Designing a minibinder against a TetR family regulator

This site posed a problem of mixed chemistry: a binder had to cover greasy side chains on the target's helices while accommodating the hydroxyls and charges scattered among them. The target was a putative TetR family transcriptional regulator from Nocardiaceae, and the binder had 63 residues in three helices.

Target sequence: MAAGPRARLIEHTISTVQQHGVHAAALSELLRRSNTSRNSLYQHFPSGKGELVQTAGRIVARLVYSHVSTMADALQTAPSVQQWLTDLLAFWRAPLEQSDYSAGSFMMAAALDELDPAVQSIAGQAFAEWTARLADGIVATGIERATAVSLAGFLLTTIEGTIVHSRALKSPHPFDQAVTQLTILLNLHLSQR

Starting binder: MAKKLTRAEVIRKAREAAAFYGQPDGVQDAYKFLLRLYDSGQLTEEQRDVFDREKSKAYRARR

Backbone model:
């Protein structure tokens, strides 16, 4: 079943922000890419483009949270730390590869948006929630909570930086480097728990 | 107001979402599936927790 106008608007907004940043595309271009009328836009998003971008951001935040939740719960039974990290990072690596390194992180773009504090706030809340949820998974392995929070934050920080490097290099190599080094780091902490 | 899912429907959708992880290019299909599910408004906040828990369970069972 084909997506309705609301879903198409959200999908194309996410894609546009990932490729070009929050303010790169005019509203008319978003309507054109989503094959959606201006009247239909205002029926679904009465406050216009800002509301559309904020809604898209909250949905992306929830999608990532769901992935982080699954991976956090999977850590203590994972066959290896290396495999777990590969699976964790796949959520960001796969779309980047499939876009030929043109699509980056929605939340990084949102975090860098100095013109709309509400969009930036969505990114901050998302990062905090993902960190806390991932930390829960690390605590479940027996690592002390303060250390788990620090590791979770570092993992997420590294993922965002890895995306930036991979886009610029048009290469998955930074993901390979991240998995290698994060595997060493996480195994060190697991050996000392 | 969107029709809320039953618990059985939430569990079924969680298993469907987890199944995408095991497929080539499944991340994009999972993304689109989840996008439409969350945008529909059919999940309460409490059902999102059930959804995530059941998705994690299904994911681990497939490993």
């Amino acid at each position: 079943m084909a997506a309705g106008p609301r879903a198409r608007l959200i999908e194309h907004t996410i894609s546009t922000v990932q490729q070009h940043g929050v303010h790169a595309a005019a509203l008319s271009e978003l309507l054109r890419r989503s094959n959606t009328s201006r009247n239909s836009l205002y029926q679904h998003f009465p406050s216009g483009k800002g509301e559309l971008v904020q809604t898209a951001g909250r949905i992306v935040a929830r999608l990532v949270y769901s992935h982080v939740s699954t991976m956090a719960d999977a850590l203590q039974t994972a066959p290896s730390v290396q495999q777990w990290l590969t699976d964790l990072l796949a959520f960001w690596r796969a779309p980047l590869e499939q876009s030929d390194y043109s699509a980056g992180s929605f939340m990084m773009a949102a975090a860098l948006d100095e013109l709309d504090p509400a969009v930036q706030s969505i990114a901050g809340q998302a990062f905090a929630e993902w960190t806390a949820r991932l930390a829960d998974g690390i605590v479940a392995t027996g690592i002390e909570r303060a250390t788990a929070v620090s590791l979770a934050g570092f993992l997420l920080t590294t993922i965002e930086g890895t995306i930036v490097h991979s886009r610029a290099l048009k290469s998955p190599h930074p993901f390979d480097q991240a998995v290698t080094q994060l595997t060493i780091l996480l195994n060190l902490h697991l050996s000392q728990r | 107001m969107a029709k809320k899912l039953t618990r059985a429907e939430v569990i079924r959708k969680a298993r469907e979402a987890a199944a995408f992880y095991g497929q080539p290019d499944g991340v994009q299909d999972a993304y689109k599936f989840l996008l439409r599910l969350y945008d529909s408004g059919q999940l309460t906040e409490e059902q999102r927790d059930v959804f995530d828990r059941e998705k994690s369970k299904a994911y681990r069972a497939r490993r």

Every structure and outcome here was computed, and none was confirmed by experiment. Each step made several swaps in the template, the best design so far, and was compared with it. Swapped residues belong to the binder, and the partners they touch belong to the target.

Step 1. Leu35→Asp/Asp52→Lys/Lys55→Gln altered helices 2 and 3. Leu35 had touched target Glu11, Asp52 had formed a salt bridge with Arg62, and Lys55 had hydrogen-bonded to Ser66 and Thr70. Predicted binding fell sharply, and the template stayed. No reliable pose emerged, but placing Asp near Glu11 and Lys near Arg62 plausibly caused repulsion.

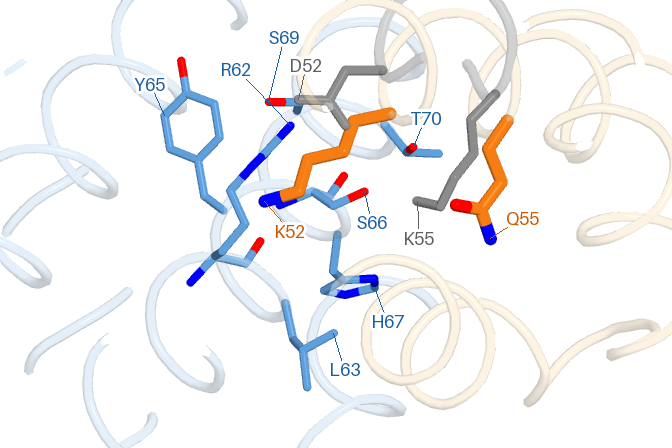
Asp52→Lys/Lys55→Gln overlaid on the template's pose near target Arg62, Ser66 and Thr70, with old side chains gray, new ones orange and target residues blue. Each close-up shows one of several predicted models, with close polar atoms joined by dashes; only those that persist from model to model count as bonds in the text.

Step 2. Leu34→Tyr/Arg36→Met changed helix 2, where Leu34 had rested on target Leu63 and Arg36 had no stable partner. The outcome was a predicted loss of binding, so neither was kept. Tyr34 still touched Leu63, but binder Arg48 lost a backbone hydrogen bond to Arg62. The larger ring may have nudged the helices apart.

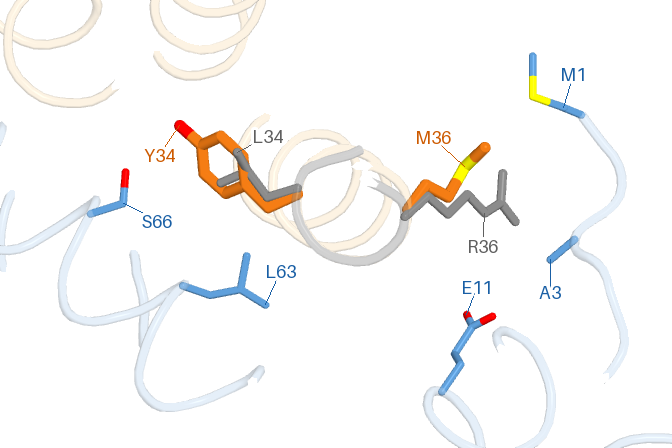
Leu34→Tyr/Arg36→Met with target Glu11, Leu63 and Ser66.

Step 3. Ala30→Phe/Tyr31→Arg replaced neighbors on helix 2. Ala30 had made no lasting contact, while Tyr31 had lain against target Leu63 and Phe91. The pair was strongly affinity-enhancing in the prediction and entered the template. Phe30 reached His67 and Phe91, and Arg31 kept both old partners and added Pro95. The new ring probably filled empty space, while arginine's long stem could preserve nonpolar contact. Their separate contributions were unresolved.

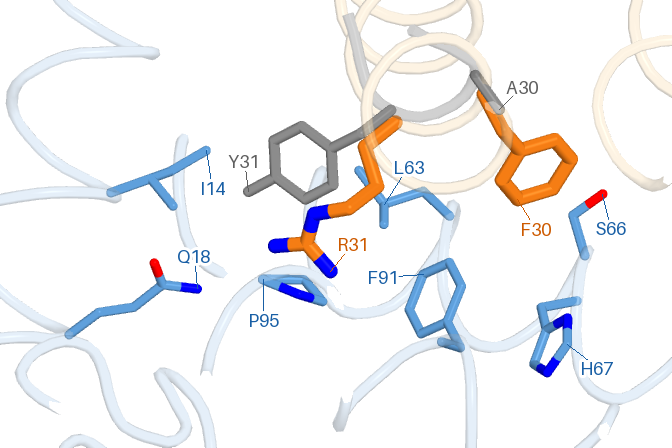
Ala30→Phe/Tyr31→Arg with target Leu63, His67, Phe91 and Pro95.

Step 4. Tyr38→Lys/Asp39→Gly came further along helix 2. Tyr38 had covered target Arg62 and Leu63, and Asp39 had paired with Arg6 and touched Ile10 and Ile59. Modelled engagement suffered a large loss, and the template stood. Lys38 only grazed Arg62 and Ser66, while Gly39 made just a backbone hydrogen bond to Arg6. Losing nonpolar cover and bringing positive charge near Arg62 could both have hurt.

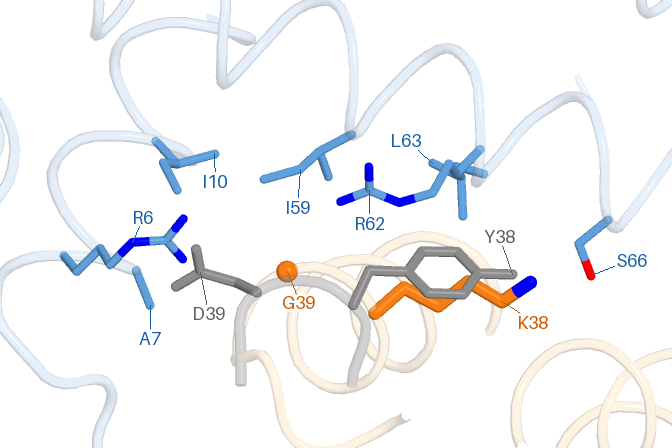
Tyr38→Lys/Asp39→Gly with target Arg6, Ile59, Arg62 and Leu63.

Step 5. Arg31→Tyr/Leu35→Phe/Tyr59→Arg spanned helices 2 and 3. Arg31 had touched target Leu63, Phe91 and Pro95; Leu35, Ile10, Glu11 and Ile59; and Tyr59, Thr70, Met71, Ala74 and Asp87. The variant was predicted to underperform the template badly and was dropped. Both new rings retained the old partners, but Arg59 held only a salt bridge to Asp87. That charge pair was perhaps poor compensation for tyrosine's broad packing.

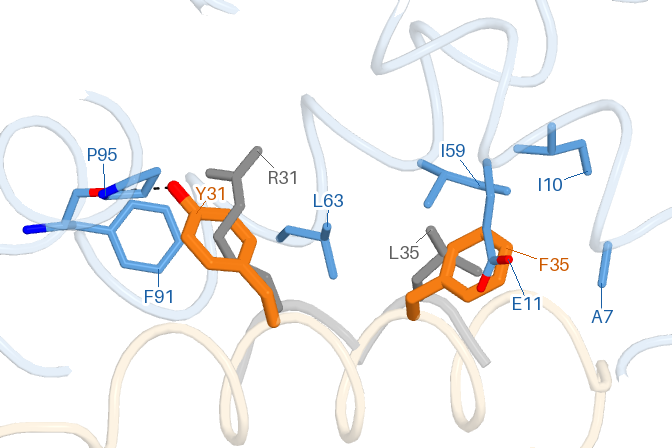
Arg31→Tyr/Leu35→Phe with target Ile10, Glu11, Phe91 and Pro95.

Step 6. Tyr21→Asn/Leu35→Tyr/Arg63→Trp involved helix 1, helix 2 and the tail. Tyr21 had contacted target His67 and Thr70, Leu35 sat as before, and Arg63 had brushed the stretch from Ala74 to Pro79. The swaps were predicted to disfavor complex formation strongly and were discarded. Trp63 settled on that stretch, but Asn21 kept only a hydrogen bond to His67, and Tyr35 shifted toward Ile14 and Leu63. Binder Val27 and Phe30 both left Phe91, suggesting that the added bulk disturbed central packing.

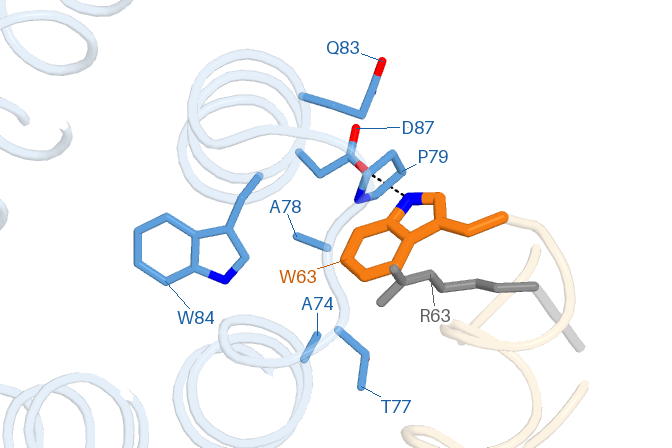
Arg63→Trp with target Ala74, Thr77, Ala78 and Pro79.

Step 7. Tyr38→Leu/Asp39→Ser/Asp52→Asn replaced the helix 2 ring over target Arg62 and Leu63, along with the acids paired with Arg6 and Arg62. Predicted binding improved, and this became the template. Leu38 touched Ile59, Arg62 and Leu63, Ser39 hydrogen-bonded to Glu11, and Asn52 kept a hydrogen bond to Ser66. Both salt bridges were apparently dispensable, perhaps because leucine fitted the greasy patch and serine suited the acidic Glu11.

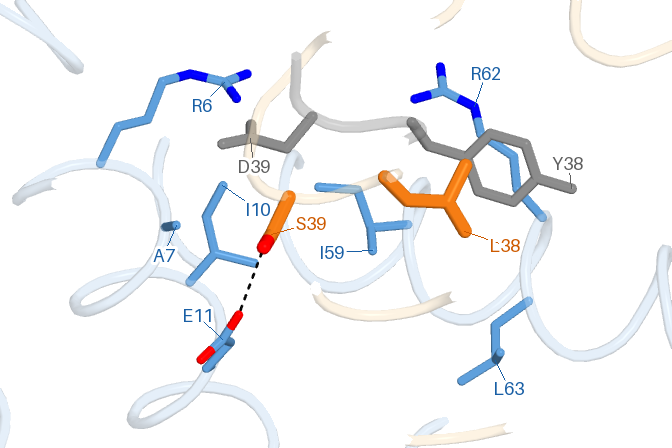
Tyr38→Leu/Asp39→Ser with target Arg6, Glu11, Ile59 and Leu63.

Step 8. Gln28→Asn/Arg36→Phe altered helix 2. Gln28 had contacted target Ala94, Pro95 and Gln98, and Arg36 now touched Met1 and Ala3 and paired with Glu11. The outcome was no real change in predicted binding, so the template remained. Asn28 still touched Ala94 and Gln98, and Phe36 lay on Met1 and Ala3. The hydrogen bonds and salt bridge given up at these edges seemed to matter little.

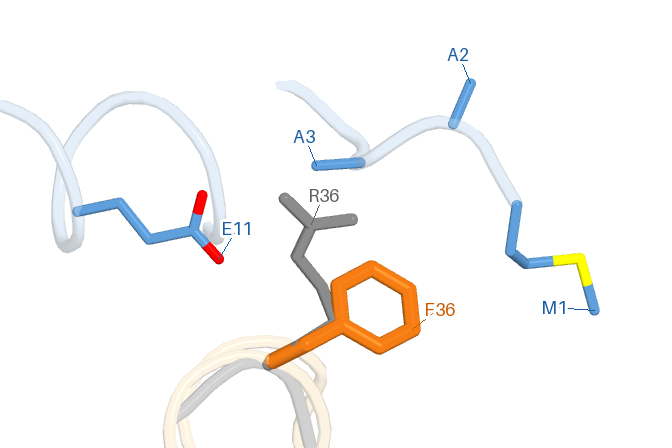
Arg36→Phe with target Met1, Ala3 and Glu11.

Step 9. Phe30→Leu/Leu34→Lys/Phe51→Met changed the helix 2 residues on target Phe91 and Leu63, plus a helix 3 ring that skimmed Ser66. The set was computed to be severely affinity-reducing and was set aside. No dependable pose remained. Burying lysine against Leu63 would be costly, and losing the ring at 30 may have added to the damage.

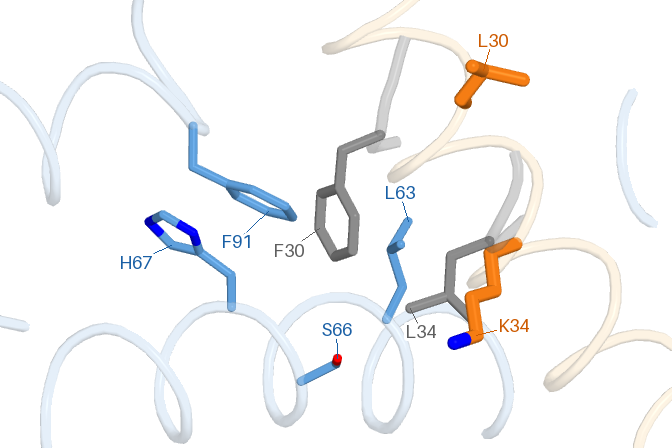
Phe30→Leu/Leu34→Lys overlaid on the template's pose near target Leu63 and Phe91.

Step 10. Arg31→Asn/Asn52→Arg/Arg60→Tyr again spanned helices 2 and 3. Arg31 had lain on target Phe91 and Pro95, Asn52 had bonded to Ser66, and Arg60 had paired with Asp73. The expected effect on engagement was a heavy loss, and nothing carried forward. With the pose uncertain, explanations were speculative: Asn31 offered little nonpolar surface, and Arg52 again brought positive charge toward Arg62.

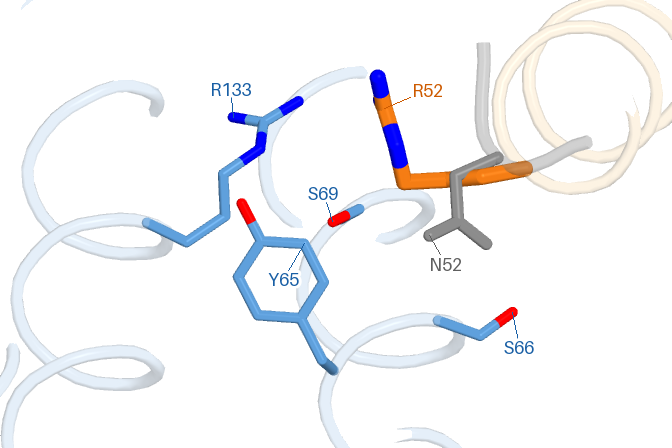
Asn52→Arg with target Tyr65, Ser66, Ser69 and Arg133.

Step 11. Gln28→Arg/Leu35→Met/Asn52→His changed the helix 2 contacts with target Ala94, Pro95, Gln98 and Glu11, and the helix 3 contact with Ser66. In the model, this binder fell far short of the template, which stayed. Arg28 touched only Gln98, Met35 reached Ile14, and His52 met Tyr65 but lost the hydrogen bond to Ser66. Binder Ser39 also lost its bond to Glu11. Larger side chains may have loosened the fit in several places.

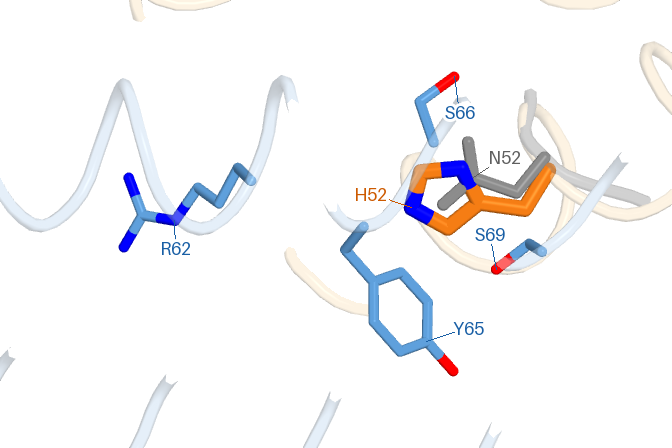
Asn52→His with target Arg62, Tyr65 and Ser66.

Step 12. Gln28→Asp/Lys32→Glu/Leu34→Phe lay wholly on helix 2. Gln28 had bonded to target Ala94 and Gln98, Lys32 had no regular partner, and Leu34 had touched Leu63. The combination was predicted to disfavor the complex heavily and was rejected. No trustworthy pose was found. A ring at 34 was suspect, as in step 2, although the added acids could also have been responsible.

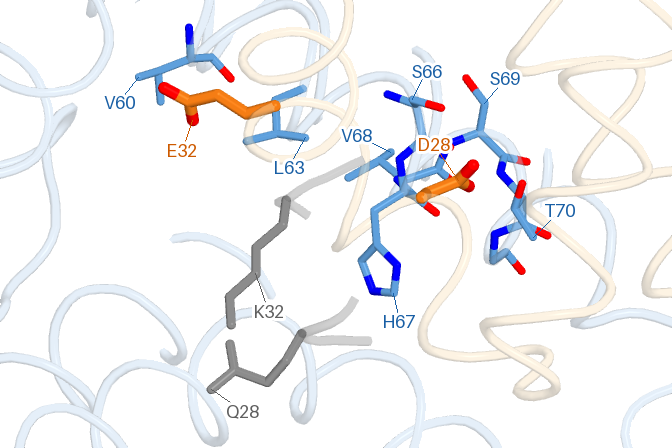
Gln28→Asp/Lys32→Glu overlaid on the template's pose, with target Leu63, Ser66 and His67.

Step 13. Leu34→Ile/Arg36→Phe/Arg63→Leu changed helix 2 and the tail. Leu34 had touched target Leu63, Arg36 had paired with Glu11, and Arg63 had hydrogen-bonded to Thr77. Predicted binding declined, leaving the template in place. Ile34 kept its partner and Phe36 sat as in step 8, but the tail lost its hydrogen bonds and binder Arg60 lost its salt bridge to Asp73. Since Phe36 had been tolerated earlier, the other swaps were likelier causes.

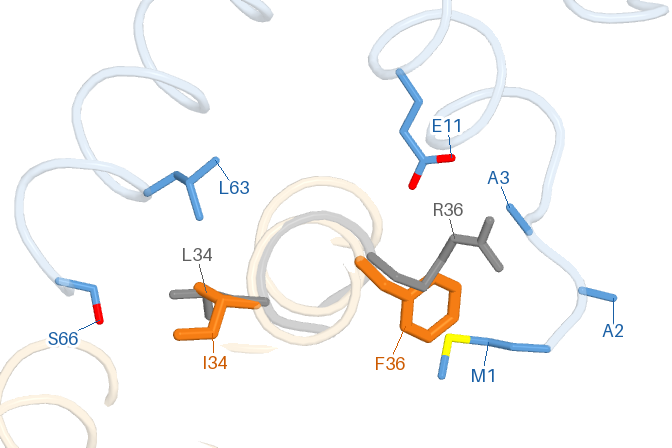
Leu34→Ile/Arg36→Phe with target Met1, Ala3 and Leu63.

Step 14. Tyr21→Leu/Leu34→Val/Lys55→Leu altered each helix. Tyr21 had hydrogen-bonded to target His67, Leu34 had touched Leu63, and Lys55 had bonded to Ser66 and Thr70. The outcome was a predicted gain in binding, and all three joined the template. Leu21 rested on Thr70, Val34 on Leu63 and Leu55 on Ser66, while binder Phe30 gained Ser66 and His67. Smaller nonpolar side chains may have let that ring sit closer, though no swap was tested alone.

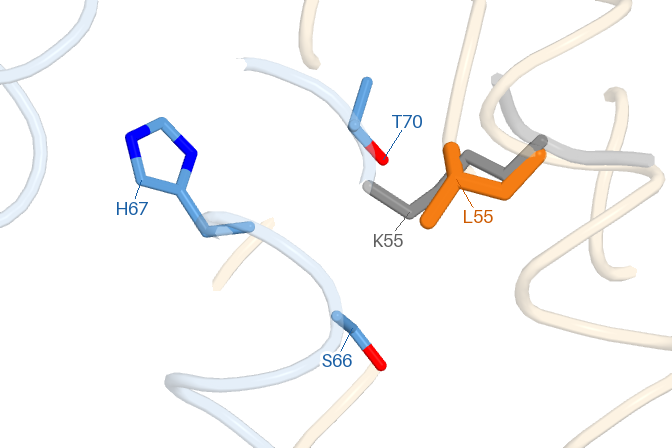
Lys55→Leu with target Ser66, His67 and Thr70.

Step 15. Gln28→Trp/Arg31→Ile/Phe51→Leu changed the helix 2 residues over target Phe91, Ala94, Pro95 and Gln98, and the helix 3 ring near Ser66. The set was affinity-neutral in the prediction and was not adopted. Trp28 retained Pro95 and Gln98, Ile31 retained Phe91 and Pro95, and Leu51 had no persistent contact. Position 31 thus seemed to depend more on packing than on charge.

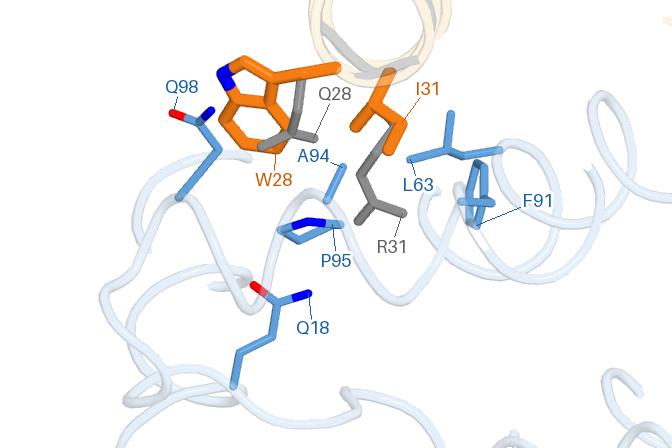
Gln28→Trp/Arg31→Ile with target Phe91, Pro95 and Gln98.

The best design overall came from step 14 and also carried the swaps of steps 3 and 7. It was predicted to bind far better than the starting binder, with a confidently modelled interface.

Final binder: MAKKLTRAEVIRKAREAAAFLGQPDGVQDFRKFVLRLLSSGQLTEEQRDVFNRELSKAYRARR

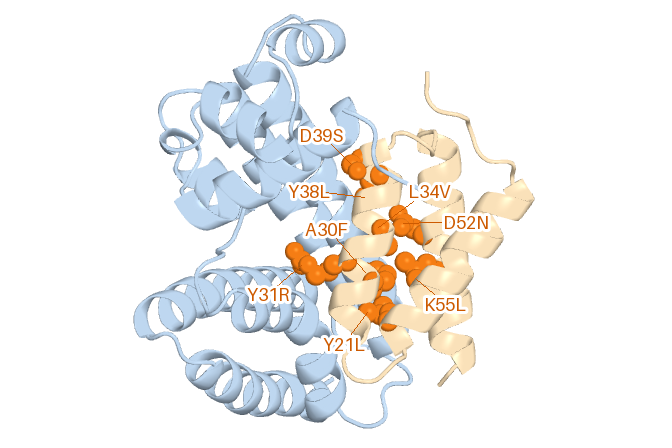
The final complex, with the target pale blue, the binder pale orange and side chains that differ from the start as orange spheres.

The predictions favored a largely nonpolar face on binder helix 2: an aromatic ring at 30 against target His67 and Phe91, arginine or isoleucine at 31 over Phe91 and Pro95, and compact Val34 and Leu38 around target Leu63. Binder Leu21, Leu55 and Tyr59 covered the target helix from Ser66 to Ala74. Small, neutral polar residues suited binder positions 39 and 52, bonding to target Glu11 and Ser66, while 28 and 36 allowed some variety.

The predictions disfavored designs with rings or lysine at binder position 34, lysine at 38, bulky or basic residues at 52, or any tested replacement of Leu35. Because swaps always came in groups, these preferences remained inferences. Overall, the modelled site appeared to reward close packing more than salt bridges.